# A nanobody against a Thalassolituus adenylyltransferase

A helix keeps most of its backbone hydrogen bonds to itself, whereas loops and strands can leave backbone groups exposed. A binder spanning both must fit one set of side chains to two kinds of chemistry. That was the problem at this site on glutamate-ammonia-ligase adenylyltransferase from Thalassolituus, whose sequence here may represent a single domain.

Target: MDKFTRNYLIVLSSLLLIGLVWYFYESPEVAKLNSALSNNAEVAAYPYRFRVFKVENGVATMGTPRSPAFAASQALVLLFPELKGVPVGAPEMFAAQQRMAEIQSKAGSIVMGFDAVSSVKWQLDEGWLRSNGVNPELL

Starting nanobody: QVQLVESGGGLVQAGGSLRLSCAASGINFRLVTMAWYRQDPGKQRALVARITSIGIIKYDDSVKGRFTISRDNAKNTVHLQMNSLKPEDTAVYYCNAQDFYPDENYWGQGTQVTVSS

Computed backbone of the complex, before any changes:
Amino acid sequence: MDKFTRNYLIVLSSLLLIGLVWYFYESPEVAKLNSALSNNAEVAAYPYRFRVFKVENGVATMGTPRSPAFAASQALVLLFPELKGVPVGAPEMFAAQQRMAEIQSKAGSIVMGFDAVSSVKWQLDEGWLRSNGVNPELL
Amino acid sequence: QVQLVESGGGLVQAGGSLRLSCAASGINFRLVTMAWYRQDPGKQRALVARITSIGIIKYDDSVKGRFTISRDNAKNTVHLQMNSLKPEDTAVYYCNAQDFYPDENYWGQGTQVTVSS
């Protein structure tokens, strides 16, 4: 391989690496908040990773697996396959909904403990839905 | 139906104290963030104090060391102990509950606090 071809490949590889770094970039502020969530044993152990997507003007946007368009019971079946076929009114479904609410409340509280965060906004995690075979455009 | 009912407002001389209370019903109180806001005429409501479900507290700088927020999950109540009151503390004070499913804010009717010089 001649010197020109090698130098061209080095430049292309460097541009690809820069692009990958930029694509995966997470601001230091967001990284700090998500580290705090990962350091809480209960939040970290929960199958859905509650995390901060962005912080803008003191508002932290956080992901949630549920919304008015995608009910908690539907999300729970994706997170806990043993709940498939369990009625919404069943004790084990109700207990699972309460546990999700407890973990989500704790995650929001941890994030609101930081000076940079004045409030939390909850947003349906469309990327998580797609990774579980749910098309969020069809909701 | 969610209800927030404030009490404890009134007229007090400068240097005095008041204790505001807010009784909540129709929400899962232990999981929501509770707060006190104040509203001056012609202005937006401003945060005075906030307490999260796990007990993390924030105060507006103007009230630090004078006001204390607390919550009683057994009675579904939040309190604001207001000490060393100043005439500039005069406002309508609102109890607030922030829920997350759906992402909603609930408000009480407000209670007037008036501090005379």

All structures and binding outcomes were predicted by computer, not measured. Residues are numbered sequentially along each chain, without an antibody numbering scheme.

At the start, the binder's CDR1 and CDR2 loops lay along the target helix bearing E102, S109 and M112, while CDR3 reached target R66 and the strand from V120 to W122.

## The CDR3 patch and the flanks of the helix

The first variant, I56T/Q98L/F100H/Y101W, was predicted to strengthen binding. Binder Y101 had rested on target R66 and S67; the larger tryptophan kept R66 and spread across A72, M100, A101 and Q104. Binder H100 stayed against target S105 and W122, as phenylalanine had, but added hydrogen bonds to Q104 and W122. Binder L98 exchanged a hydrogen bond to the target V120 backbone for packing on M112, and T56 still touched target G113. Broader aromatic coverage and the new polar contacts plausibly helped, although no mutation was isolated. All four were carried forward.

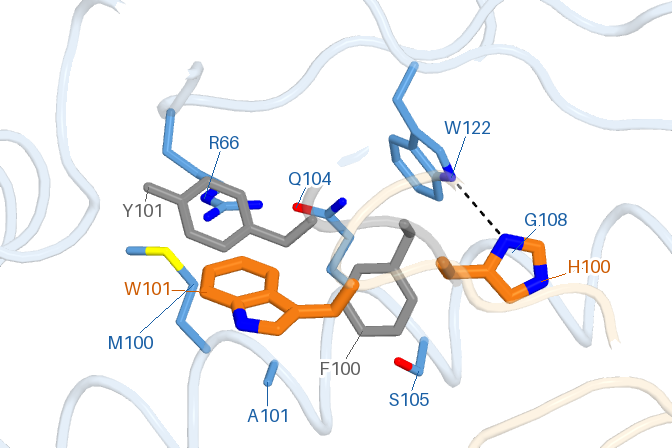
F100H/Y101W near target R66, M100, Q104 and W122, with old side chains gray, new ones orange and target residues blue. In every panel, a dashed line is a polar contact in that particular model; the discussion ignores those that don't recur across predictions.

Once R50K/T56E was introduced in CDR2, predicted affinity was far lower. Binder R50 had lain against target M112 and hydrogen-bonded to the backbone of M112 and V117, while T56 touched G113. No reliable binding arrangement emerged. Lysine keeps the charge but lacks arginine's broad, flat tip, and glutamate brings a charge beside a glycine, so either could have been responsible. Both were discarded.

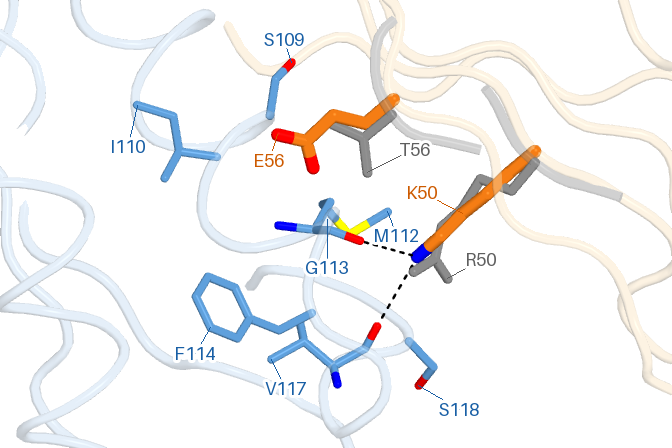
R50K/T56E near target M112, G113 and V117.

Against the best design so far, S53E/K58R was probably a much weaker binder. Binder E53 retained a hydrogen bond to target S109, lost the backbone-mediated one and reached the K106 backbone. Binder R58 bonded to the target backbone at F114 and V117, where lysine had used D115. Meanwhile, binder L31 left target S105 and binder T52 left M112. The longer side chains may have found their partners at the expense of neighboring packing, and neither was kept.

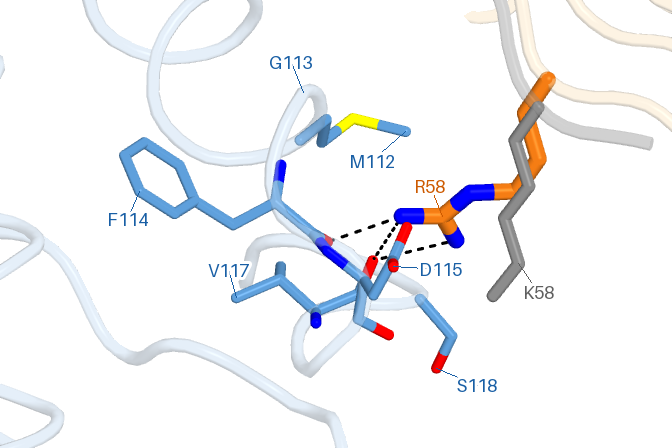
K58R near target F114, D115 and V117.

Variant L31I/K58L/L98F/H100F was predicted to lower affinity sharply. The model could not place it with confidence. Leucine at binder position 58 could not reproduce lysine's hydrogen bond to target D115, nor phenylalanine the side-chain hydrogen bonding of binder H100 beside target W122. The other mutations reshaped groups that had touched target E102, S105 and M112. Because the starting design had accommodated F100, that reversal alone was an incomplete explanation. The set was dropped.

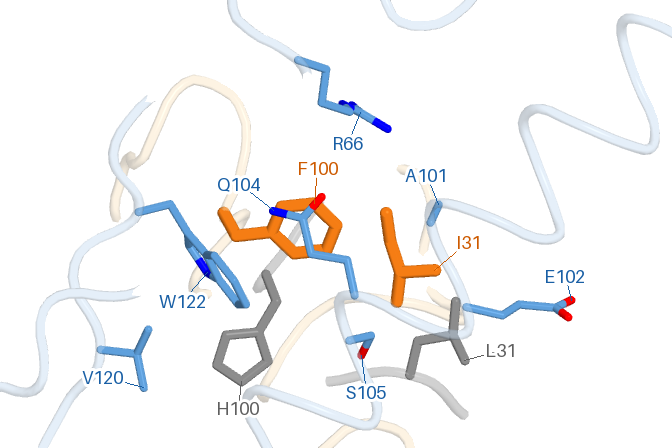
H100F/L31I near target E102, Q104, S105 and W122.

## The middle of the helix, the strand and the R66 surface

With N28T/T33D in CDR1, modelled affinity rose. Binder T33 had only grazed target S109 and M112, whereas aspartate settled against S109 and hydrogen-bonded to it. A short carboxylate is a good acceptor for a serine hydroxyl. Nearby, binder R50 gave up its bonds to the target backbone at M112 and V117, and binder K58 took them up along with one to F114. Position 28 had no steady contact in either form, making D33 the likelier, though unproven, contributor. Both mutations were retained.

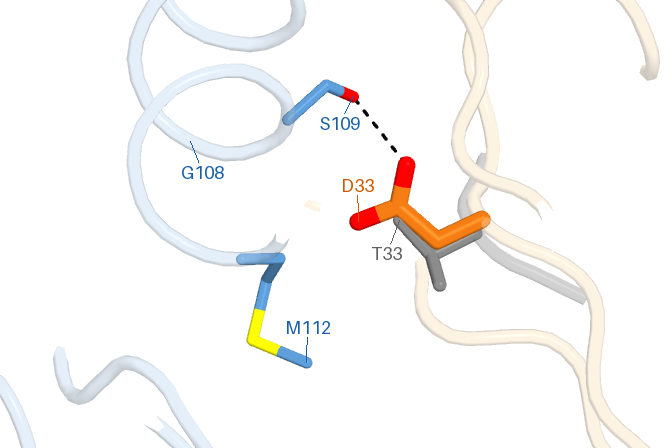
T33D near target G108, S109 and M112.

The predicted consequence of S53P/D103K was greatly weakened binding. Binder S53 had hydrogen-bonded to target S109, and binder D103 had lain against target W122 and bonded to its backbone. The variant had no dependable docking position. Proline has neither a hydroxyl nor a backbone NH, and lysine put a positive charge near target K121, so both were plausible liabilities. Neither was adopted.

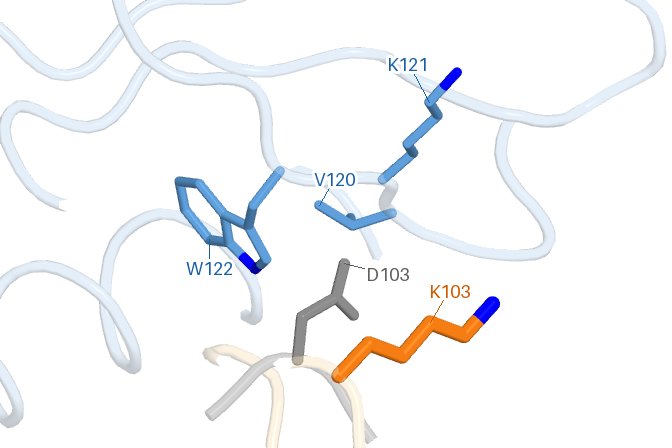
D103K near target V120, K121 and W122.

After T52Q/H100M, affinity was expected to be far lower. Binder T52 had fitted against target S109 and M112, while the H100 ring lay among S105, G108, V120 and W122. No convincing complex was obtained. Flexible methionine probably substituted poorly for a flat, hydrogen-bonding ring, and glutamine may have been too long and polar for its place. The best design so far stood.

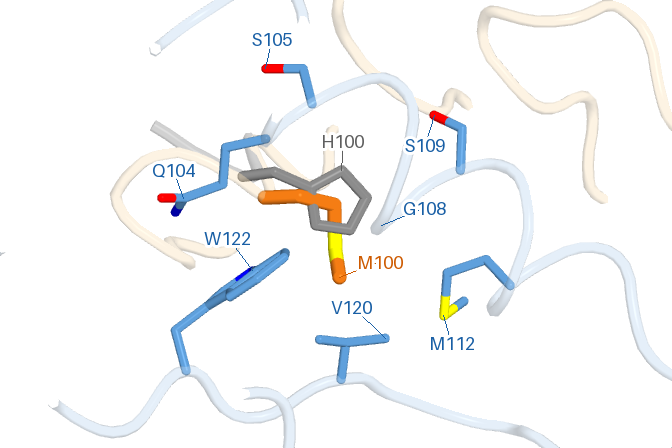
H100M, with the variant laid onto the earlier design's pose, near target Q104, S105, V120 and W122.

Relative to that design, D33S/R50Y/W101V/D103E was likely to bind much more weakly. Binder V101 reached only target A101 and Q104, abandoning R66, A72 and M100, and neighboring H100 lost its bond to target Q104. Binder S33 no longer hydrogen-bonded to target S109. In contrast, binder E103 preserved the contacts with target W122, and binder Y50 stayed on target M112 while adding backbone hydrogen bonds. The losses at positions 33 and 101 offered the clearest explanation, and the variant was set aside.

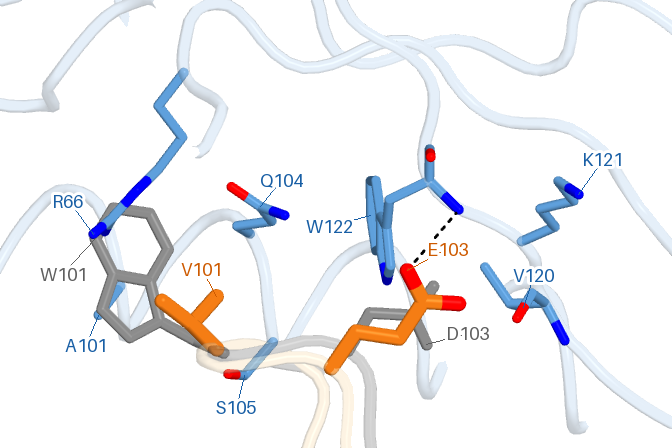
W101V/D103E near target R66, A101, Q104 and W122.

Variant I54S/W101I was classed as strongly affinity-lowering in the predictions. Binder I54 had covered target K106, S109 and I110, and W101 had spanned the surface from target R66 to Q104. Both replacements removed nonpolar area, which may be why no stable placement was found. Neither went forward.

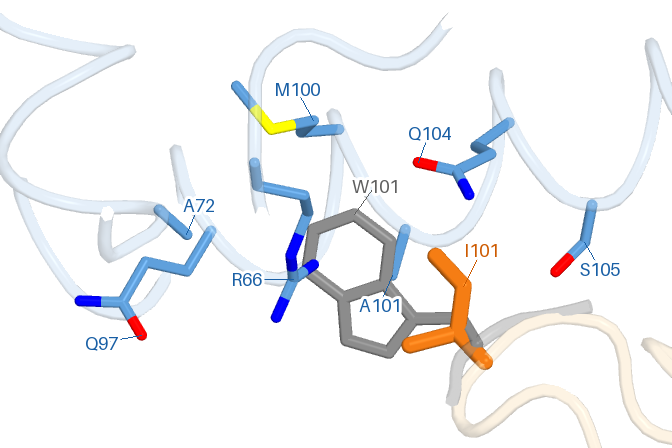
W101I near target R66, A72, M100 and Q104.

With L31R/D33H/I54F/W101T, computed affinity fell steeply. The binding geometry was again uncertain. Threonine, like valine and isoleucine, was probably too small to replace binder W101. The other mutations enlarged side chains facing the target helix: binder L31 at E102 and S105, D33 at S109, and I54 at K106 to I110. Crowding was therefore also possible, and all four were rejected.

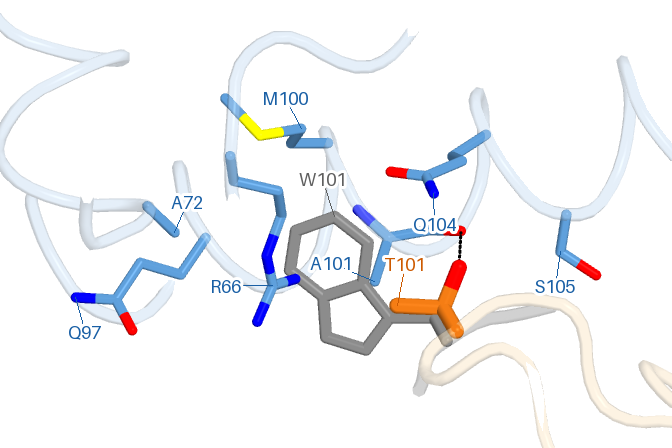
W101T near target R66, A72, M100 and Q104.

## Around target M112 and the ends of the site

Stronger binding was the predicted consequence of T52L/P102Y. Binder T52 had touched target S109 and M112; leucine contacted M112 alone, pairing one nonpolar side chain with another. Binder S53 and I54 gained backbone hydrogen bonds with target S109, although I54 left target K106 and binder T56 left G113. Binder L31 shifted from target S105 to A101. The gain may have come from a better-seated CDR2, but replacing proline 102, which like its successor made no steady contact, could also have altered CDR3. This became the best design so far.

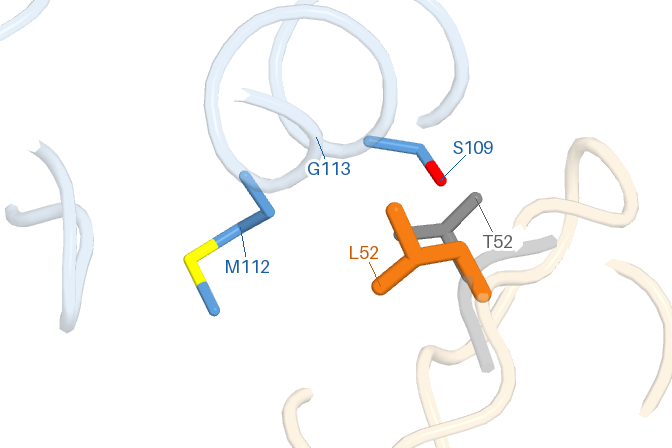
T52L near target S109, M112 and G113.

With T56I/N105E in the sequence, predicted affinity was essentially unchanged. Binder I56 just brushed target G113, binder position 105 remained without a steady partner, and binder I54 regained target K106. Both mutated positions appeared peripheral, and the mutations were not retained.

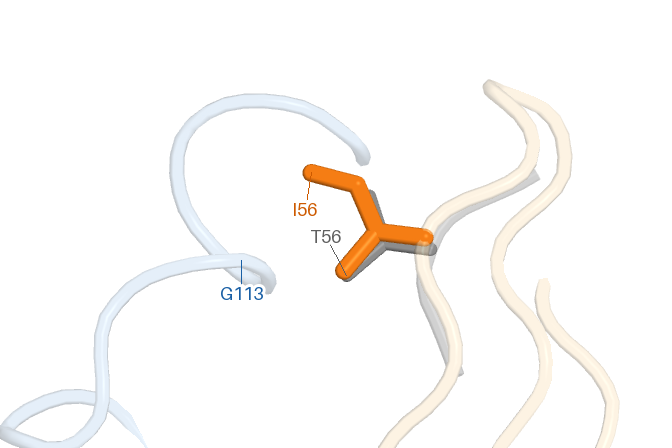
T56I beside target G113.

Compared with the best design so far, R50D/D103Y was probably a far weaker binder. Binder D103 had by then added a salt bridge with target K121 to its W122 contacts, and tyrosine could not supply that charge. Aspartate at binder position 50 removed the long side chain lying on target M112 and may have repelled binder D33. The model settled on no trustworthy complex, and both were discarded.

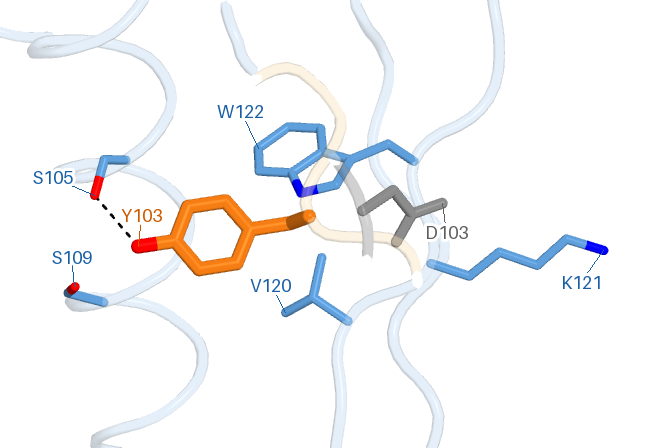
D103Y near target V120, K121 and W122.

Variant L52H/I54T was predicted to reduce affinity greatly. Binder H52 still touched target M112 and also reached S109, but T54 only skimmed target K106, S109 and I110. The backbone hydrogen bonds from binder positions 53 and 54 to target S109 disappeared. More polar side chains apparently held this loop less snugly against the helix, so L52 and I54 stayed.

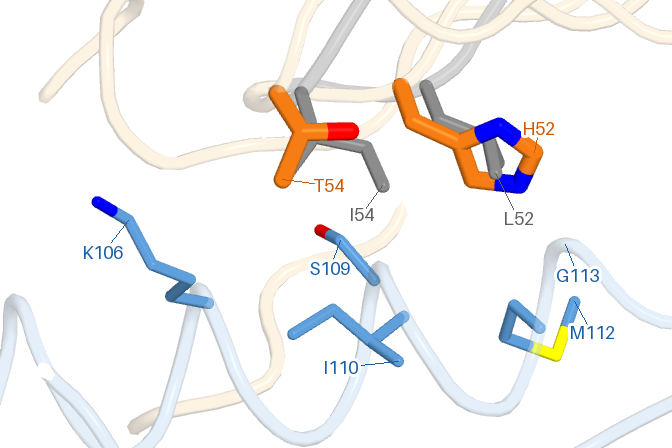
L52H/I54T near target S109, I110 and M112.

With R30Y/L31P/R50S/L98F, predicted affinity dropped markedly. Binder Y30 lay on target A101 and E102 but lacked arginine's salt bridge to E102. Binder P31 and S50 lost steady contact altogether, and binder F98 left target M112 to graze V120 and W122. A new contact between binder F29 and target Q98 evidently did not compensate, and the variant was dropped.

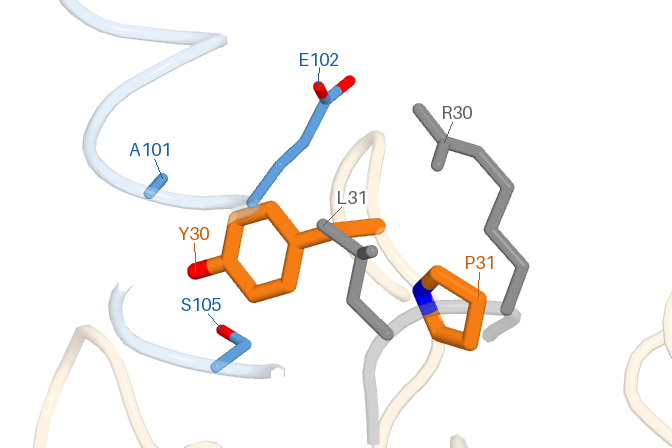
R30Y/L31P near target A101, E102 and S105, with the old binder laid onto the new pose.

## What the target wants from a binder

The best design overall carried N28T/T33D/T52L/I56T/Q98L/F100H/Y101W/P102Y. It had a confidently modelled interface and was predicted to bind far better than the starting nanobody.

Final nanobody: QVQLVESGGGLVQAGGSLRLSCAASGITFRLVDMAWYRQDPGKQRALVARILSIGTIKYDDSVKGRFTISRDNAKNTVHLQMNSLKPEDTAVYYCNALDHWYDENYWGQGTQVTVSS

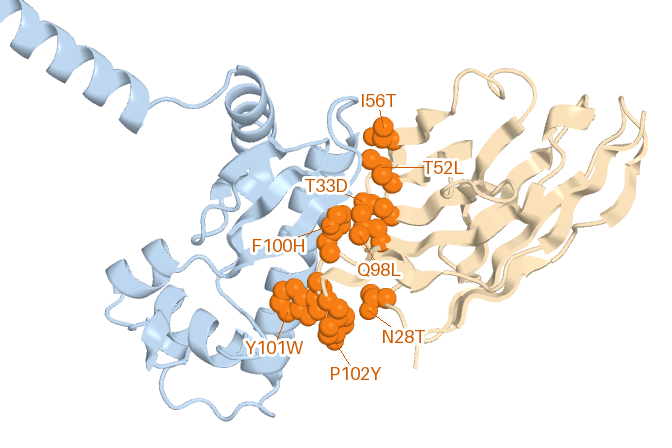
The final complex, with the target pale blue, the binder pale orange and side chains that differ from the start as orange spheres.

Because mutations always came in groups, each preference remained an inference. In CDR3, the predictions favored a large aromatic side chain, binder W101, across target R66, A72 and M100 to Q104. They also favored a hydrogen-bonding ring, binder H100, between the target helix and W122.

Around target M112, they favored nonpolar packing from binder L52, L98 and the long R50 side chain. Target S109 was best matched by short polar partners, binder D33 and S53, with binder I54 covering the adjacent I110. Complementary charges bordered the site: binder R30, K58 and D103 paired with target E102, D115 and K121, respectively, and binder L31 packed beside target E102. Binder positions 56 and 105 appeared more permissive, at least for T56I/N105E.

The predictions argued against small branched residues at binder position 101, polar or bulky replacements for I54, bulk or proline at 53, and loss of the negative charge at 103. Extra hydrogen bonds did not rescue variants that gave up close packing.